# Design review: a minibinder for an Ignavibacteriales thioredoxin family protein

The starting design is a 63-residue helical minibinder that lays its first helix across a largely helical site on a thioredoxin family protein from Ignavibacteriales.

Target sequence: MEENVKLALAGKSVSFDEFLNNAENKVENTWTGDQDLLDYTKLNIQRMKRIIKTYTPSAEILDAMKRIRDKQTWMVITEDWCGDSAQNLPFISKIADLNGSVSLRIIERDRNLDIMDMYLTSGARSIPKLIAFDKEGNELFQWGARPASAAELMKNMREQGLKKEEMIEKLHFWYAKNKGADLEKEFITLLSK

Starting design: MSKKEVVINFFFAVLAMLYDMYFDSGGDPKVKEKIDEVKRMMEEFKKNPNPDYKEIKRILLGF

In silico complex, binder last:
């Protein structure tokens, strides 16, 4: 684990509950700042809360998480205005909670670009990005920014020349239909290695 | 990002939530009606050269 990652986890990281609470406080108490990003954050809060309320982890992901014997740190690089984060992070949080040896720690991308640039997705600063570390700080796996099927859908639509708005709509429809099923399958695979 | 782009993104955020409700409810026709209404509003918004951005965002946040 690089020194800048250690320092960020110790001094800049928050839990998912803190992340959500900080986002709520930002929306409720800020009367200045970038109003467009605050409006995104408001809708993302609603989405994350809905997923937390409605998602029940499968027996398969429960079994996979039970096999974790030693401490792991799951670092997620993200922002509260990010739509893909609102779609994926609440599932990841509930999965992490299945085993008390797993600690989910969230850091902001835009305040930690040196770390973001260590964990690019196809050369891009795509979020959410998860990096799992063992108790000794060795990398176990990476995940993000989307389930593979969602990423393939976006790639295909881009190659077909679809407008950005149409691509975004179809991605949200895909997430609503998938309900975290592909994310679970990918985590089960990553955890079996 | 332009004001028009911001409001289009709000339309998509509302549609995302309605899609979740639609699938969670097993295809509730009342939710389908809201989806169709939001889509109609988005098309009318795109055609309007002088939209009332604050009013549209207010209506969208009430869904």
């Amino acid at each position: 684990m690089e020194e800048n990652v250690k320092l960020a986890l110790a001094g800049k990281s928050v839990s998912f509950d803190e992340f959500l609470n900080n986002a709520e406080n930002k929306v409720e108490n800020t009367w200045t700042g970038d109003q467009d990003l605050l409006d995104y954050t408001k809708l993302n809060i609603q989405r994350m809360k809905r997923i937390i309320k409605t998602y029940t982890p499968s027996a398969e992901i429960l079994d996979a998480m039970k096999r974790i014997r030693d401490k792991q740190t799951w670092m997620v690089i993200t922002e509260d205005w990010c739509g893909d984060s609102a779609q994926n992070l609440p599932f990841i949080s509930k999965i992490a909670d299945l085993n008390g040896s797993v600690s989910l720690r969230i850091i902001e991308r835009d305040r930690n670009l040196d770390i973001m640039d260590m964990y690019l997705t196809s050369g891009a600063r795509s979020i959410p990005k998860l990096i799992a570390f063992d108790k000794e700080g060795n990398e176990l796996f990476q995940w993000g920014a989307r389930p593979a099927s969602a990423a393939e859908l976006m790639k295909n639509m881009r190659e077909q020349g679809l407008k950005k708005e149409e691509m975004i709509e179809k991605l949200h429809f895909w997430y609503a239909k998938n309900k975290g099923a592909d994310l679970e399958k990918e985590f089960i695979t990553l955890l079996s290695k | 990002m332009s004001k028009k782009e911001v409001v289009i993104n709000f339309f998509f955020a509302v549609l995302a939530m309605l899609y979740d409700m639609y699938f969670d409810s097993g295809g509730d026709p009342k939710v389908k009606e809201k989806i169709d209404e939001v889509k109609r509003m988005m098309e009318e918004f795109k055609k309007n050269p002088n939209p009332d951005y604050k009013e549209i965002k207010r209506i969208l946040l009430g869904f």

On one side, binder Val6, Asn9, Phe10 and Ala13 meet the target stretch from Asp36 to Leu43, joined by Lys57 and Leu61 from binder helix 3. On the other, binder Ile8, Phe12, Ala16, Tyr19 and Phe23 follow the target from Glu165 to Lys177. Binder Asp24 forms salt bridges with target Arg50 and Lys179.

All structures and binding outcomes here come from computation, not measurement. Each variant edits the working design, meaning the best binder so far, and is compared with it.

## 1. M1N/A16M

M1N/A16M is strongly disfavored by the calculation. In the working design, binder Met1 lies in a loop grazing target Tyr40, while Ala16 rests against target His172. Methionine may be too long for the latter spot, but the variant cannot be placed reliably, so its contacts offer no explanation. The starting design stays.

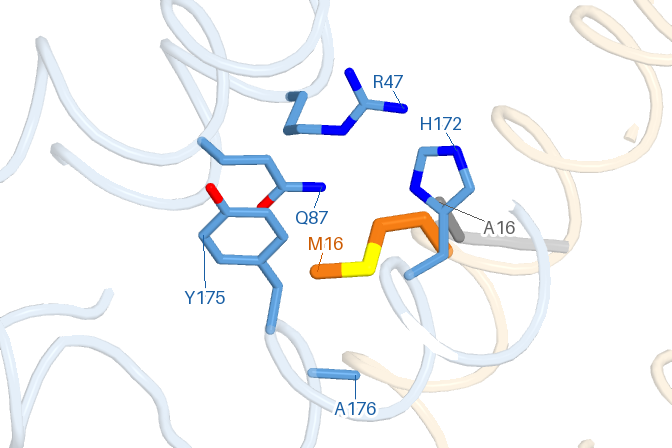
A16M beside target Arg47, His172 and Tyr175, with the old side chain gray, the new one orange and target residues blue. These views use one predicted model apiece and draw its polar contacts as dashes; a bond that most other predictions lack is treated as absent in the text.

## 2. I8E/A16L

I8E/A16L is predicted to be damaging and is dropped. No dependable binding arrangement emerges. Binder Ile8 had leaned on target Glu165, so glutamate there could bring like charges together, while leucine at binder position 16 could crowd target His172.

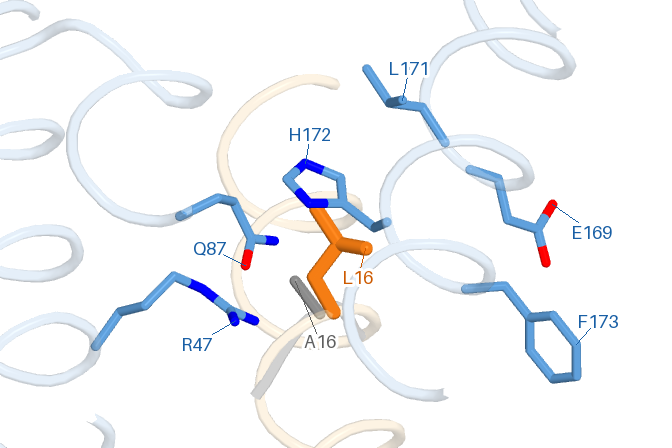
A16L, with the variant laid onto the earlier design's pose, near target Arg47, Glu169 and His172.

## 3. F23G/L61W

The calculation heavily disfavors F23G/L61W, and its placement is uncertain. Glycine removes the binder ring that covered target Phe173, Ala176 and Lys177, and tryptophan adds bulk where binder Leu61 met target Leu43. Either could be responsible, and neither is kept.

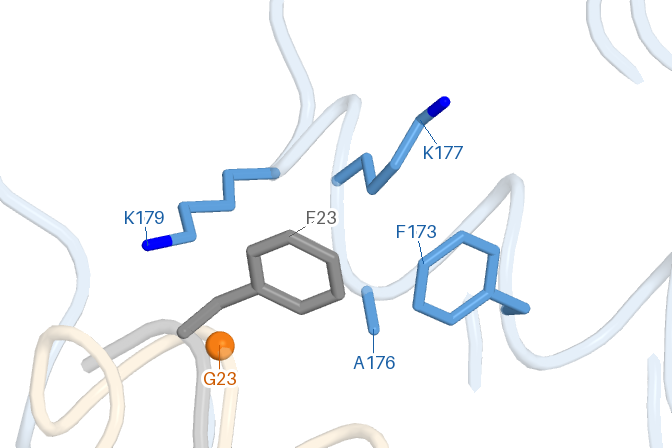
F23G with target Phe173, Ala176, Lys177 and Lys179.

## 4. F12K/K39R

F12K/K39R is predicted to be very damaging and is set aside. Binder Phe12 had lain across target Glu165, Ile168 and Glu169, and Lys39, on binder helix 2, had paired with that last glutamate. Arginine conserves the charge, so the loss of nonpolar surface at position 12 seems the likelier cause, though there is no trustworthy model to check.

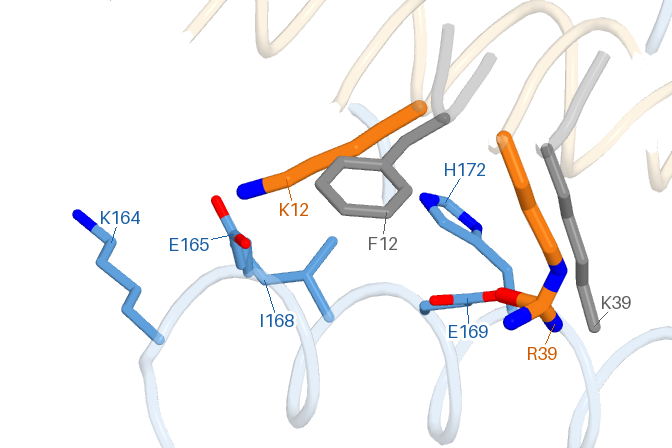
F12K/K39R facing target Glu165, Ile168 and Glu169.

## 5. F23L/D24Y

F23L/D24Y is disfavored by a wide margin, leaving the working design unchanged. Leucine offers target Phe173 less surface than binder Phe23 did, and tyrosine cannot reproduce the salt bridges from binder Asp24 to target Arg50 and Lys179. Both losses may matter, but the new contacts are unresolved.

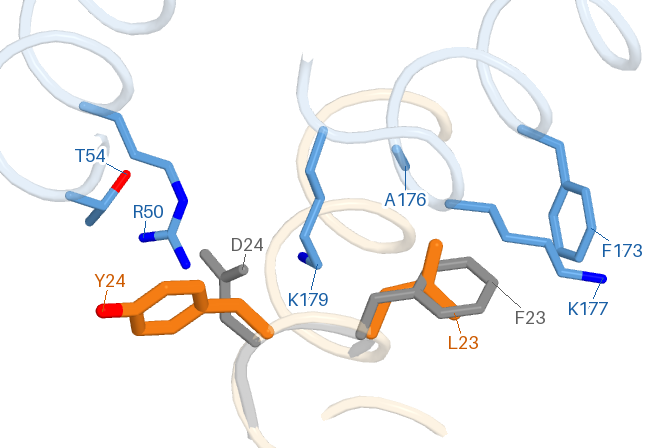
F23L/D24Y, superimposed on the earlier design's pose, with target Arg50, Phe173 and Lys179.

## 6. V6K/A16T

The calculation disfavors V6K/A16T, so it is not retained. Binder Val6 had contacted target Asp36, a plausible partner for lysine, but the variant settles into no clear position. Threonine branches close to the backbone and may fit poorly against target His172.

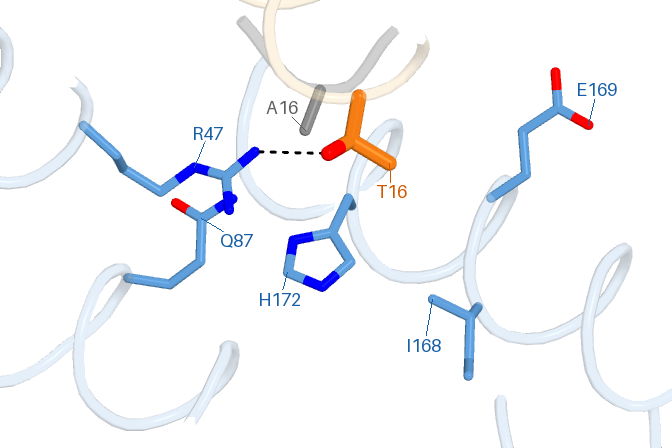
A16T among target Arg47, Ile168 and His172.

## 7. F12M/K57N

F12M/K57N is predicted to be tolerated, with essentially no change. Binder Met12 keeps the contacts with target Glu165, Ile168 and Glu169, suggesting that an aromatic ring is unnecessary there. Binder Asn57 replaces the salt bridge to target Asp39 with a hydrogen bond and touches target Asp36. Binder Leu15 and Ala16 also gain contact with target Glu169 and Arg47, respectively. Without a net benefit, the working design stands.

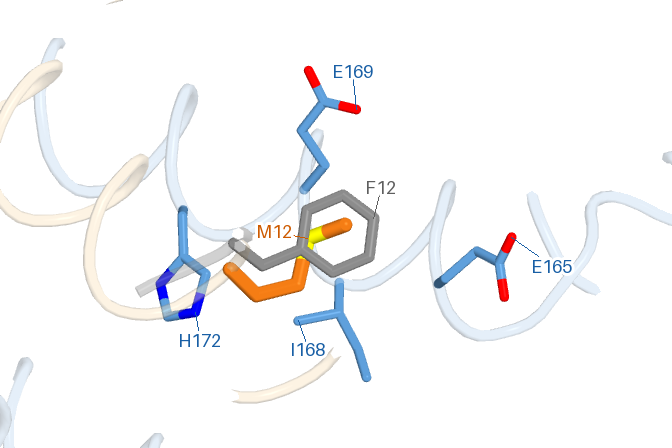
F12M alongside target Glu165, Ile168 and Glu169.

## 8. M17F/Y19H

M17F/Y19H is predicted to be severely damaging and goes no further. Binder Met17 had only brushed target Gln46 and Arg47, a polar patch that may not accommodate phenylalanine. Binder Tyr19 had hydrogen-bonded to target Glu169 and rested on Phe173, which the smaller histidine might cover less well. The modelled complex is too uncertain to confirm either idea.

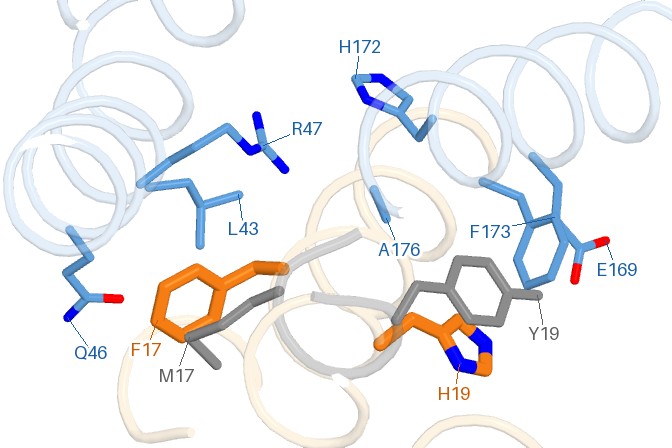
M17F/Y19H with target Gln46, Arg47, Glu169 and Phe173.

## 9. M17N/Y19F

M17N/Y19F is strongly favored by the calculation and becomes the working design. Where methionine made little contact, binder Asn17 hydrogen-bonds to target Gln46, Arg47 and the backbone of Leu43. Its short amide can both donate and accept hydrogen bonds, which suits this patch. Binder Phe19 gives up the hydrogen bond to target Glu169 but stays against Glu169 and Phe173 and adds His172. Either edit or both could supply the gain.

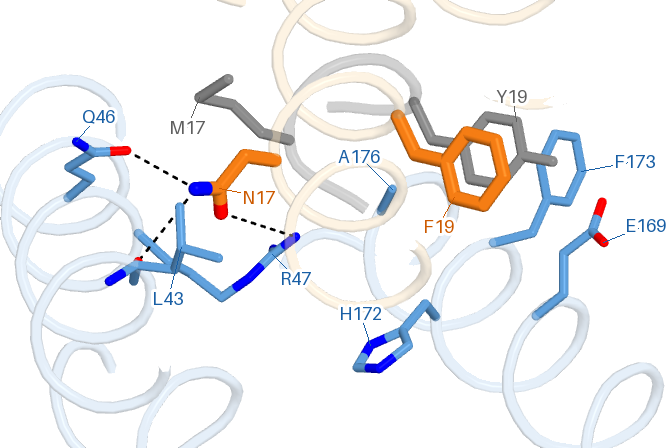
M17N/Y19F with target Leu43, Gln46, Arg47, His172 and Phe173.

## 10. F10V/A16V

F10V/A16V is predicted to be highly damaging and is discarded. Binder Phe10 had covered target Asp39, Tyr40 and Leu43, which the shorter valine scarcely reaches. Binder Val16 keeps target His172 and adds Arg47. Some contacts appear elsewhere, but the hydrogen bonds from binder Asn17 to target Gln46 and from the binder Val6 backbone to target Tyr40 disappear, suggesting that the helix seats differently.

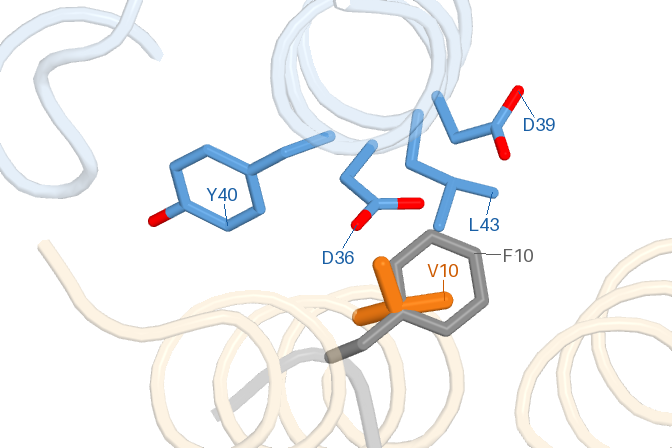
F10V opposite target Asp39, Tyr40 and Leu43.

## 11. A13N/F23M

The calculation disfavors A13N/F23M, and neither edit carries forward. Binder Asn13 still meets target Leu43 and gains a backbone hydrogen bond to target Arg47, while binder Met23 retains phenylalanine's partners. The contacts do not explain the decline, though burying an amide beside leucine or losing a rigid ring could each carry a cost.

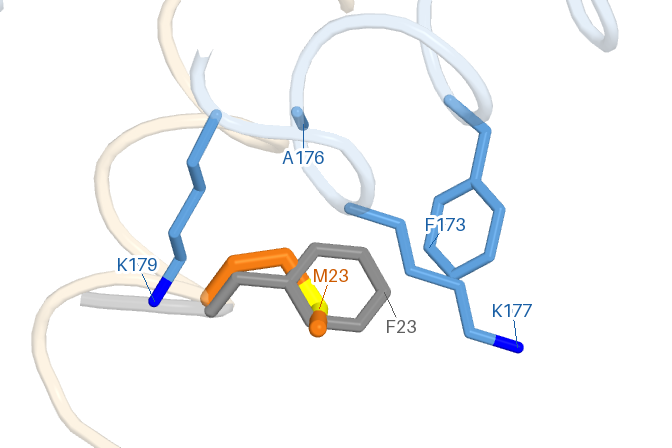
F23M next to target Phe173, Ala176 and Lys177.

## 12. A13M/M21E

A13M/M21E is predicted to be advantageous, and both edits enter the working design. Binder Met13 reaches target Tyr40 as well as Leu43, plausibly filling nonpolar space that alanine left open. Binder Glu21 lies against target Arg50 as methionine did; their opposite charges may help, although no salt bridge appears. Binder Leu61 loses contact with target Lys42.

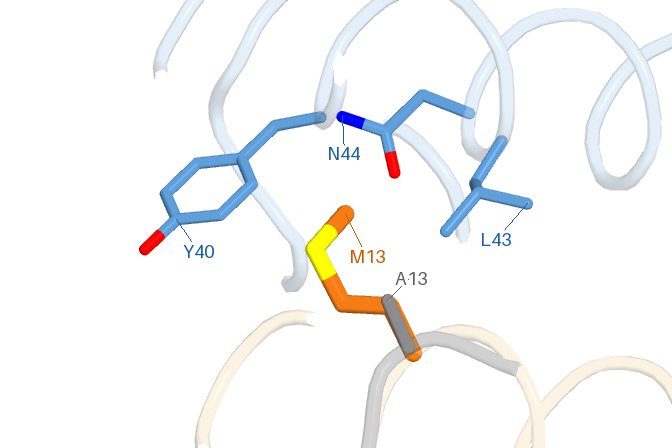
A13M near target Tyr40, Leu43 and Asn44.

## 13. F12Y/F23Q

F12Y/F23Q is sharply disfavored by the calculation and is not adopted. It adds a hydroxyl to the binder ring beside target Ile168 and swaps the ring against target Phe173 for a polar amide. Both edits could weaken nonpolar packing, but no credible bound structure is available to show this.

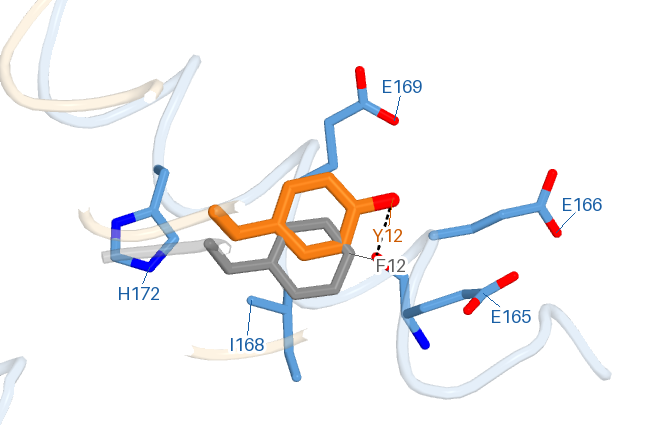
F12Y beside target Glu165, Ile168 and Glu169.

## 14. F12R/D24F

For F12R/D24F, the predicted damage is large, so the working design holds. Binder Arg12 stays against target Glu165 and Glu169 but loses Ile168 and forms no salt bridge. Binder Phe24 trades the salt bridge with target Lys179 for simple contact with it and with target Thr54. Binder Phe19 also leaves target His172, and binder Leu61 shifts from target Leu43 to Lys42.

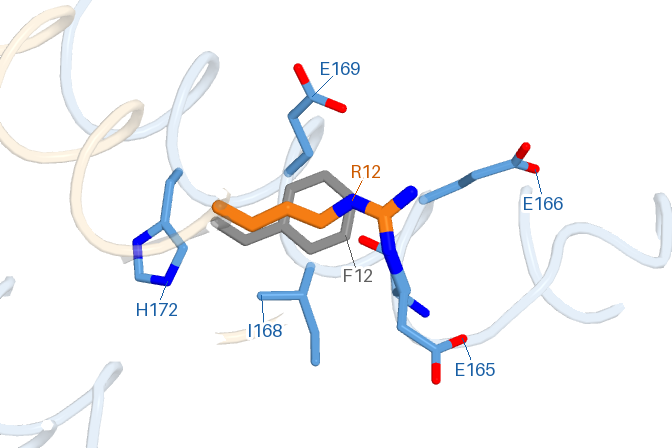
F12R with target Glu165, Ile168 and Glu169.

## 15. N17M/D20E

The calculation strongly disfavors N17M/D20E, and it is rejected. Restoring methionine at binder position 17 erases the hydrogen bonds to target Leu43, Gln46 and Arg47. Binder Glu20 gains salt bridges to target Arg47 and Arg50, which aspartate only skimmed, while binder Phe23 loses a backbone hydrogen bond to target Lys179. The result suggests that new charge pairs cannot replace the Asn17 network, although Glu20 could itself be harmful.

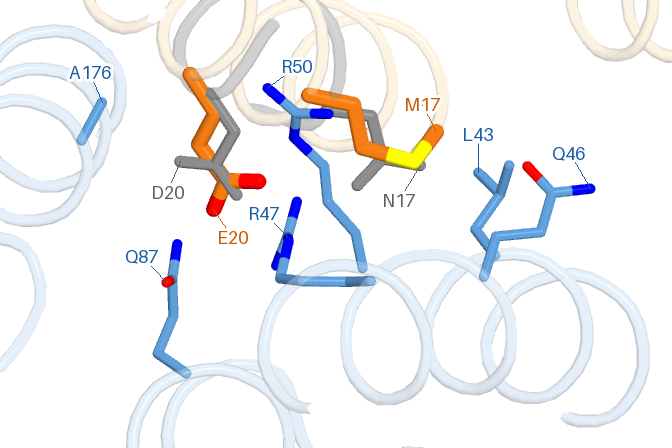
N17M/D20E among target Leu43, Gln46, Arg47 and Arg50.

## 16. F12L/A16G

F12L/A16G is favored by the calculation and becomes the working design. Binder Leu12 preserves the contacts with target Glu165, Ile168 and Glu169. Binder Gly16 only grazes target Arg47 and His172, and binder Ile8 loses target Glu165, so added contact does not explain the gain. Glycine usually destabilizes a helix, but removing the methyl group may ease a tight fit here.

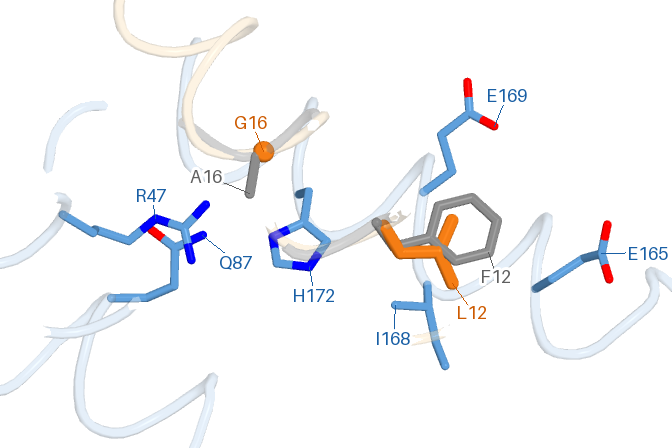
F12L/A16G with target Arg47, Ile168, Glu169 and His172.

## 17. N9Q/F10L

N9Q/F10L is predicted to be tolerated but brings no advantage, and it is not kept. Binder Gln9 touches target Tyr40 without asparagine's hydrogen bond, and binder Leu10 holds target Asp39 and Tyr40 but loses Leu43. Binder Lys3 loses its salt bridge to target Asp36 and binder Val6 its backbone hydrogen bond to target Tyr40, while binder Leu61 gains target Asp39. This end of the interface appears to allow some rearrangement.

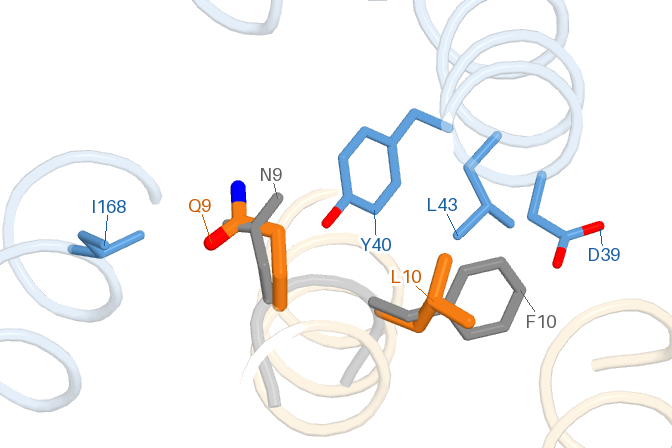
N9Q/F10L facing target Asp39, Tyr40 and Leu43.

## The resulting design and what the target wants

The best design overall is variant 16, which carries F12L/A13M/A16G/M17N/Y19F/M21E and is strongly favored over the start by the calculation, with a confidently predicted interface.

Final design: MSKKEVVINFFLMVLGNLFDEYFDSGGDPKVKEKIDEVKRMMEEFKKNPNPDYKEIKRILLGF

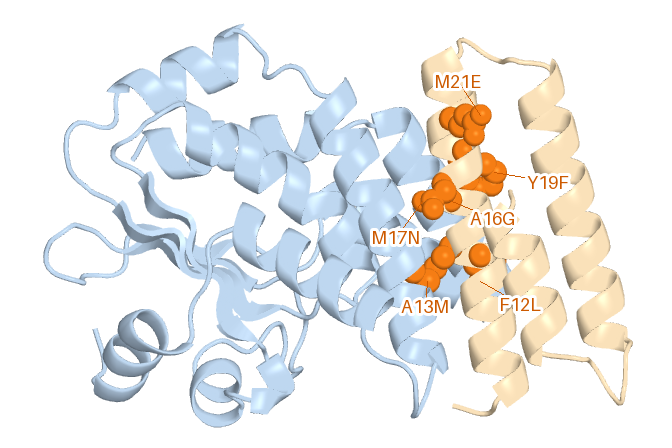
The whole final complex, with the target pale blue, the binder pale orange and side chains that differ from the start as orange spheres.

Binder helix 1 carries most of the interface. Because every edit came paired with another, preferences at single positions are inferences. At the center, the predictions favor a short hydrogen-bonding side chain, binder Asn17, facing target Gln46, Arg47 and the Leu43 backbone. Beside it they favor glycine or alanine at binder position 16, where every variant with a larger residue fares worse.

Around this center, the predictions favor nonpolar binder side chains: phenylalanine or leucine at 10 and methionine at 13 toward target Tyr40 and Leu43; leucine, methionine or phenylalanine at 12 over target Ile168; and phenylalanine at 19 and 23 against target Phe173. Complementary charges line the modelled rim, with binder Asp20 and Asp24 meeting the target's Arg47, Arg50 and Lys179, and binder Lys3, Lys39, Lys46 and Lys57 meeting its acidic residues.

The predictions argue against charged or hydroxyl-bearing residues at binder position 12, despite the nearby target glutamates. They also discourage shrinking position 10 to valine, adding bulk at 16, making 17 hydrophobic, or replacing Phe23 or Asp24.